# Antibody recognition of diaminopimelate epimerase

The target is diaminopimelate epimerase from Eubacteriales.

Target sequence: MGRAEVKSPISLTVDRETIVLTPVLVGNPQAVIFVDDVKAAPITTLGPKIERHEFFPDGVNVEFVQVLGENNLRMRVWERGSGITMACGTGACASAAAAIAAKYCRYDEPVLVELDGGRLDITIDTDNNVLMTGPAEFVYEGETIE

Starting antibody Fv (heavy chain H:, light chain L:, each numbered sequentially): VH: EVQLQESGAELMKPGASVKISCKATGYPIIAGVIEWIKQRPGHSLEWIGEIIVNKGKTYYNEKVKGKVTFTADASSNTAYMQLSSLTSEDSAVYYCARGTIRYKYWGQGTTLTVSS VL: DIELTQSPATLSVTPGDSVSLSCRASQSVDKSVHWYQQKSHESPRLLIKYADYLESGIPSRFSGSGSGTDFTLSINSVETEDFGVYFCQQSGSDPQTFGGGTKLDIK

All structures and binding effects described here are computed predictions, not experimental measurements.

## Design 1: L:K49Y

With L:K49Y, predicted affinity falls below that of the starting design. L:Lys49, a framework residue, lies against target Ala40 and hydrogen-bonds to its backbone. The variant has no reliable pose, but a rigid ring probably cannot reach that backbone as a flexible lysine does. The lysine stays.

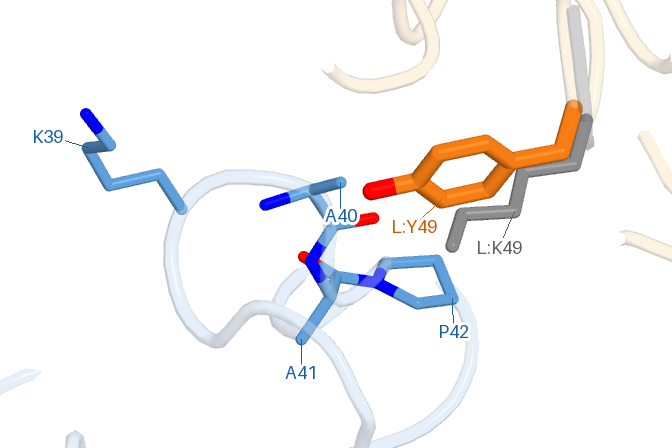
L:K49Y laid onto the earlier pose near target Lys39 to Pro42, with the old side chain gray, the new one orange and target residues blue. Only one of the repeated predictions is pictured each time, with dashes for its possible hydrogen bonds; the text counts only contacts that most of the models share.

## Design 2: H:Y105H

Against the best design so far, the H:Y105H variant loses on predicted affinity. H:Tyr105, in CDR-H3, rests against target Asp36. Histidine's smaller ring may cover that residue less well, although the modelled complex is too uncertain to show it. Tyrosine is retained.

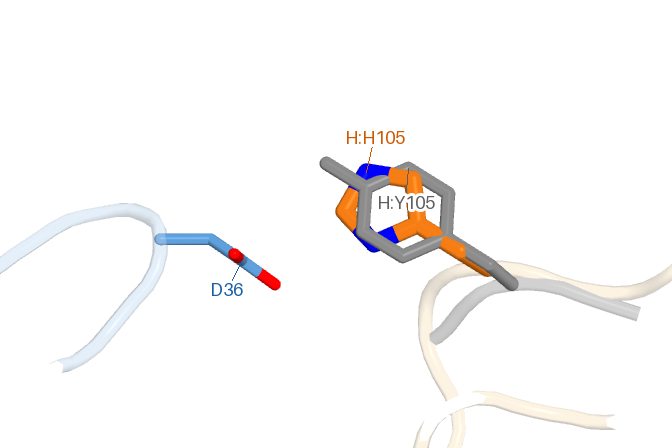
H:Y105H beside target Asp36.

## Design 3: H:Y27I

What H:Y27I does is reduce predicted binding, and it is dropped. H:Tyr27, in CDR-H1, only grazes target Tyr104, and the variant cannot be placed with confidence. So slight a contact hardly explains the loss; the ring may instead support its own loop.

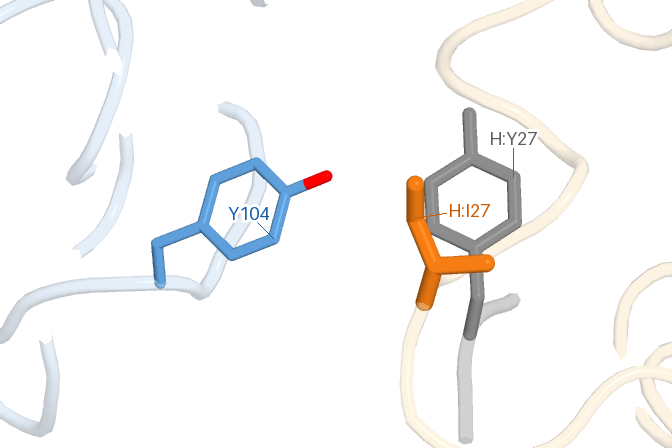
H:Y27I near target Tyr104.

## Design 4: H:N54D

The H:N54D variant is predicted to bind the target worse. H:Asn54, in CDR-H2, just brushes target Pro9. Aspartate keeps the shape but replaces a hydrogen-bond donor with a negative charge, which may be unwelcome near a largely acidic site. No dependable pose is available to check this, and asparagine remains.

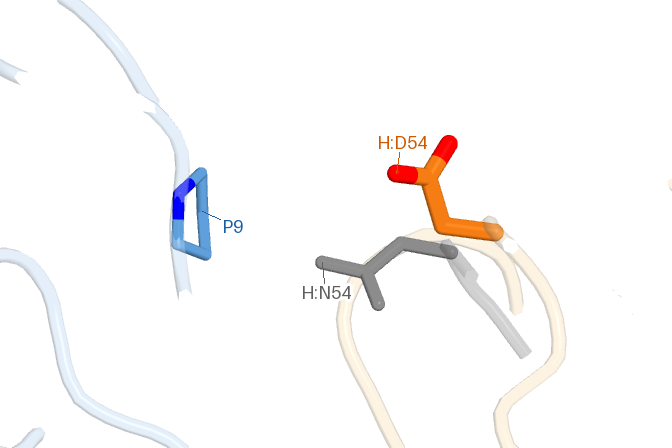
H:N54D superimposed on the earlier pose, near target Pro9.

## Design 5: L:S56V

For L:S56V, computed affinity goes down. L:Ser56, in CDR-L2, touches target Asp37 and forms a hydrogen bond with it. The variant's placement is uncertain, but valine has no hydroxyl to offer and would plausibly leave a carboxylate facing hydrocarbon. The starting design is still the best so far.

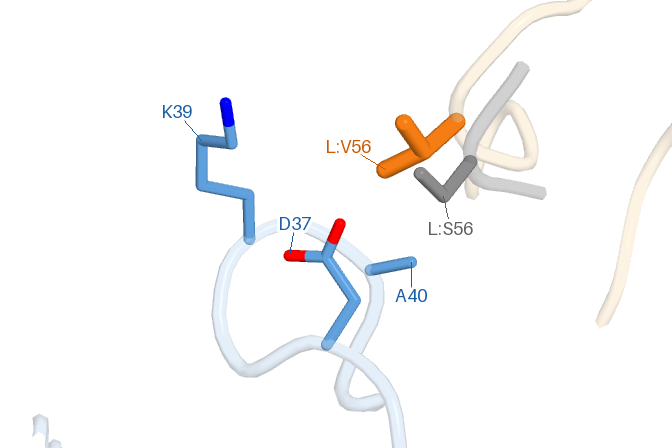
L:S56V with target Asp37, Lys39 and Ala40.

## Design 6: L:G92Y

Compared with the best design so far, the L:G92Y variant wins on predicted affinity by a wide margin. L:Gly92, in CDR-L3, makes only glancing contact with target Asp15 and Arg16, whereas the tyrosine packs against Asp15. Elsewhere, H:Arg98 gains a salt bridge to target Glu17.

The ring probably fills space that glycine leaves empty beside this target loop, and the heavy-chain contact suggests a wider adjustment of the fit. The mutation is carried forward.

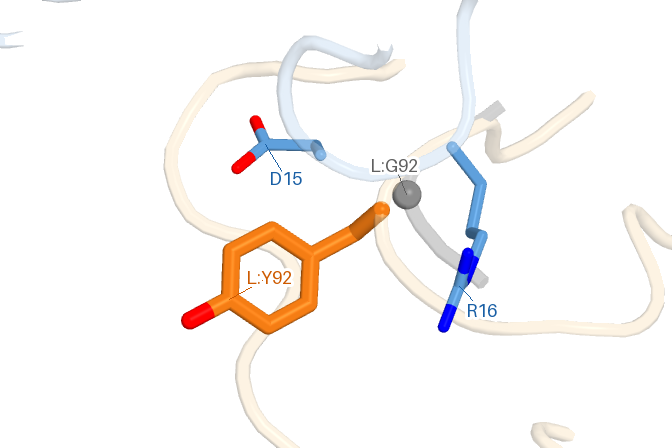
L:G92Y beside target Asp15 and Arg16.

## Design 7: L:L54M

The effect of L:L54M is to reduce predicted binding sharply. L:Leu54, in CDR-L2, scarcely meets target Ala40, and the variant yields no trustworthy pose. The contacts do not account for so large a loss. Branched leucine may brace the loop better than flexible methionine, and it is kept.

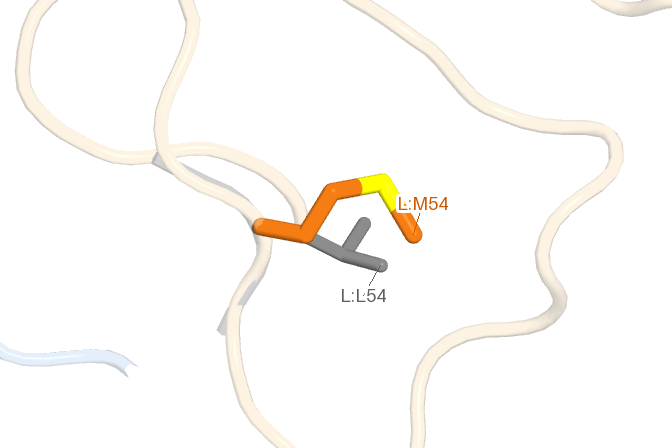
L:L54M laid onto the earlier pose, with no target residue close enough to draw.

## Design 8: H:I101P

The H:I101P variant is expected to bind the target far worse. H:Ile101, in CDR-H3, nestles among target Val35, Pro42, Leu46 and Phe64, a hydrophobic patch well suited to a branched aliphatic side chain. Proline reaches less far and constrains the backbone. Either change could spoil the fit, though the variant's binding mode is unresolved. Isoleucine stays.

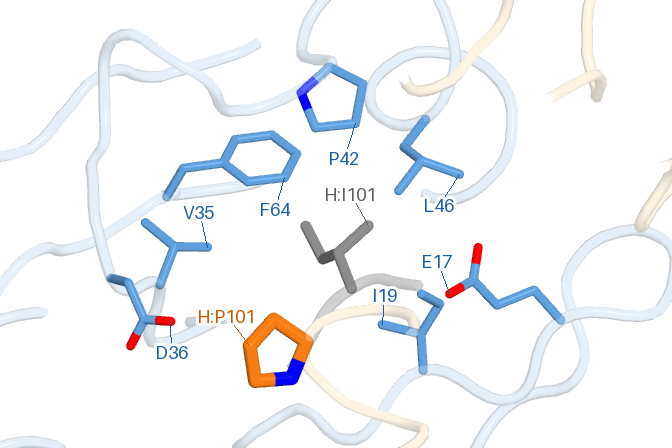
H:I101P overlaid on the earlier pose, among target residues including Val35, Pro42, Leu46 and Phe64.

## Design 9: L:Y53K

With L:Y53K, predicted affinity drops steeply. L:Tyr53, in CDR-L2, packs against target Ala41 and Pro42 and hydrogen-bonds to both the backbone and side chain of target Thr44. Lysine can donate hydrogen bonds but lacks a flat face, so it probably cannot do both jobs. The model finds no convincing pose, and the mutation is discarded.

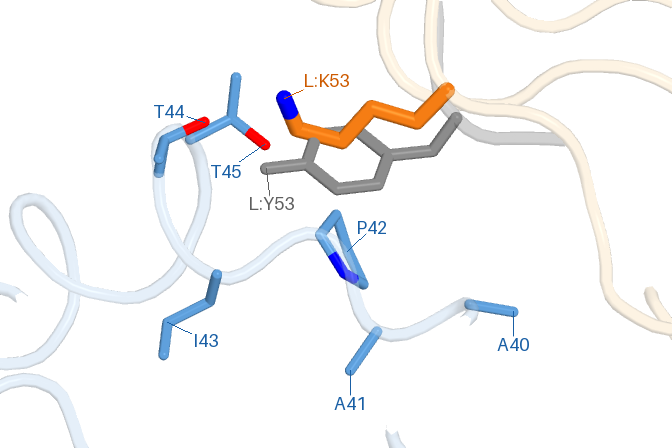
L:Y53K placed on the earlier pose, alongside target Ala40 to Thr45.

## Design 10: H:E50D

Against the best design so far, the H:E50D variant loses heavily on predicted affinity. H:Glu50, in CDR-H2, forms a hydrogen bond with target Thr18. Aspartate carries the same charge on a side chain one carbon shorter, so reach is a likely cause, although the variant's contacts cannot be established. Glutamate is retained.

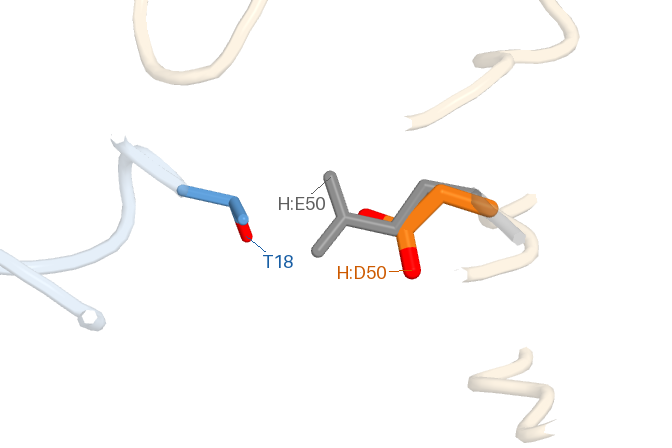
H:E50D superimposed on the earlier pose, near target Thr18.

## Design 11: H:P28N

What H:P28N does is strengthen predicted binding. Neither the proline nor the asparagine at this CDR-H1 position makes lasting contact with the target, so the contacts offer no explanation. Removing proline's backbone constraint may let the loop settle more favorably. The mutation joins L:G92Y in the best design so far.

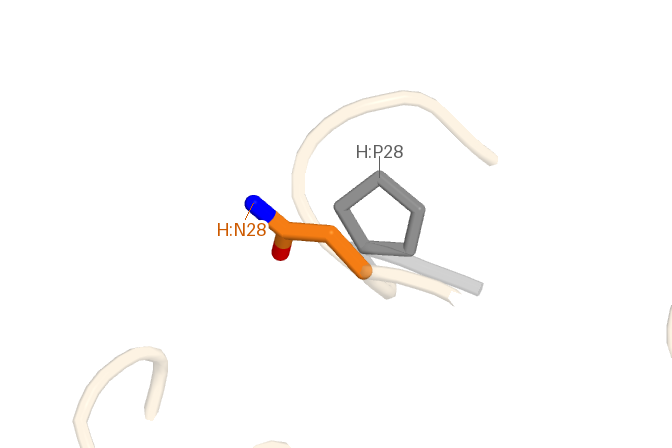
H:P28N, with no target residue near enough to be shown.

## Design 12: H:I30K

The H:I30K variant is predicted to bind the target much more weakly. H:Ile30, also in CDR-H1, has no persistent target contact, and the variant's pose is unreliable. Any explanation is indirect: a charge in place of a hydrophobic side chain may disturb the loop's own packing. Isoleucine remains.

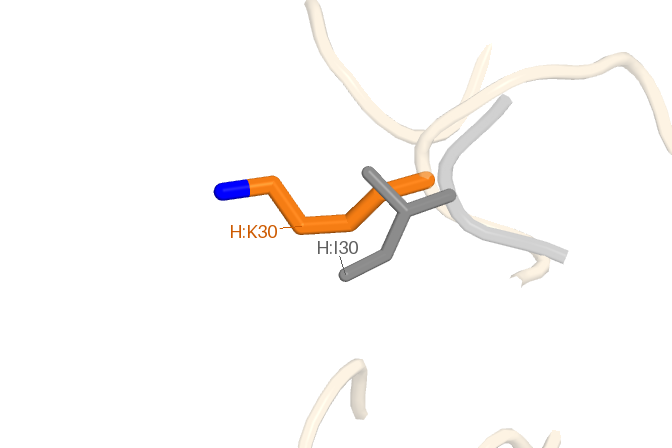
H:I30K laid onto the earlier pose, with no target residue within drawing range.

## Design 13: L:S32Y

For L:S32Y, computed affinity is far lower. L:Ser32, in CDR-L1, forms a hydrogen bond with target Asp15. Tyrosine also has a hydroxyl, but holds it much farther out on a bulky ring. Crowding and loss of the bond are plausible, though no firm pose confirms them. Serine is kept.

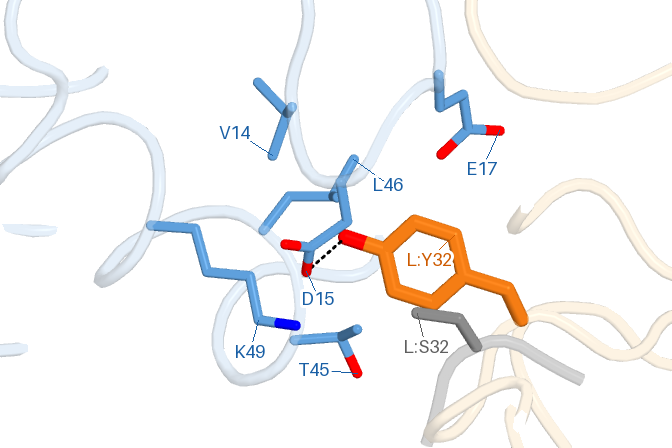
L:S32Y among target residues including Asp15, Glu17, Leu46 and Lys49.

## Design 14: H:G32A

Relative to the best design so far, the H:G32A variant loses on predicted affinity. H:Gly32, in CDR-H1, lightly touches target Val20, while alanine keeps no regular contact. L:Tyr92 gains a backbone-to-backbone hydrogen bond with target Arg16, but that evidently does not compensate. The loop may need a conformation that glycine adopts more easily, and the mutation is dropped.

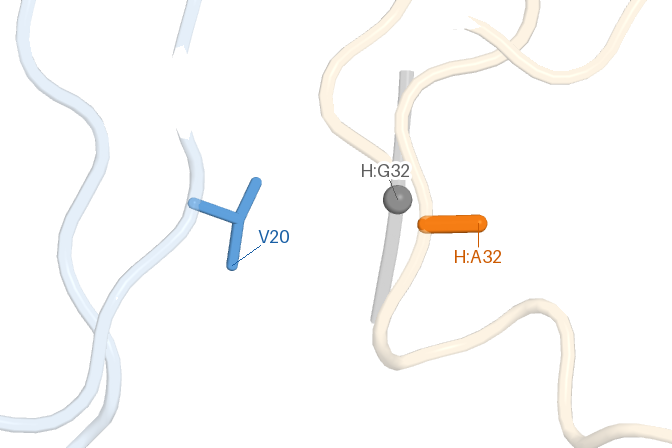
H:G32A near target Val20.

## The resulting design

The best design overall is H:P28N/L:G92Y. It is predicted to bind far better than the starting design, with moderate confidence in the modelled interface.

Final sequence: VH: EVQLQESGAELMKPGASVKISCKATGYNIIAGVIEWIKQRPGHSLEWIGEIIVNKGKTYYNEKVKGKVTFTADASSNTAYMQLSSLTSEDSAVYYCARGTIRYKYWGQGTTLTVSS VL: DIELTQSPATLSVTPGDSVSLSCRASQSVDKSVHWYQQKSHESPRLLIKYADYLESGIPSRFSGSGSGTDFTLSINSVETEDFGVYFCQQSYSDPQTFGGGTKLDIK

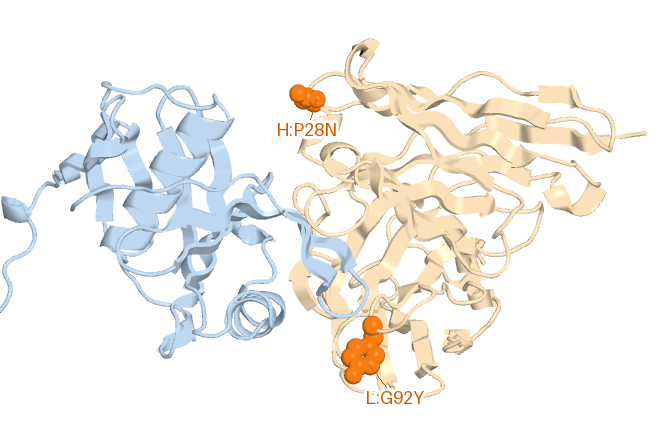
The final complex, with the target pale blue, the binder pale orange and the side chains of H:P28N/L:G92Y as orange spheres.

## What the target wants from a binder

The predictions favor a hydrophobic anchor surrounded by well-placed polar groups. Branched H:Ile101 fills the patch formed by target Val35, Pro42, Leu46 and Phe64. Beside it, the rings of L:Tyr50 and L:Tyr53 cover Pro42 and its neighbors while hydrogen-bonding to target Glu17 and Thr44, respectively.

Target residues Asp15 to Thr18 call for varied partners. Asp15 takes a small hydroxyl from L:Ser32 and an aromatic ring from L:Tyr92, the substitution with the largest predicted gain. Arg16 forms salt bridges with L:Asp94 and H:Glu50, which is long enough to reach Thr18 as well. Glu17 pairs with H:Arg102.

On another target loop, Asp36 is met by H:Lys104 and H:Tyr105, Asp37 by the small, polar L:Ser56, and the Ala40 backbone by the long donor L:Lys49.

The predictions disfavor shortening the anchor or H:Glu50, giving up the contacting tyrosines, and replacing the contacting serines with bulky or nonpolar groups. Positions with little target contact also need care: asparagine is favored at H:28, but H:Tyr27, H:Ile30, H:Gly32, H:Asn54 and L:Leu54 each fare better than the one replacement tried.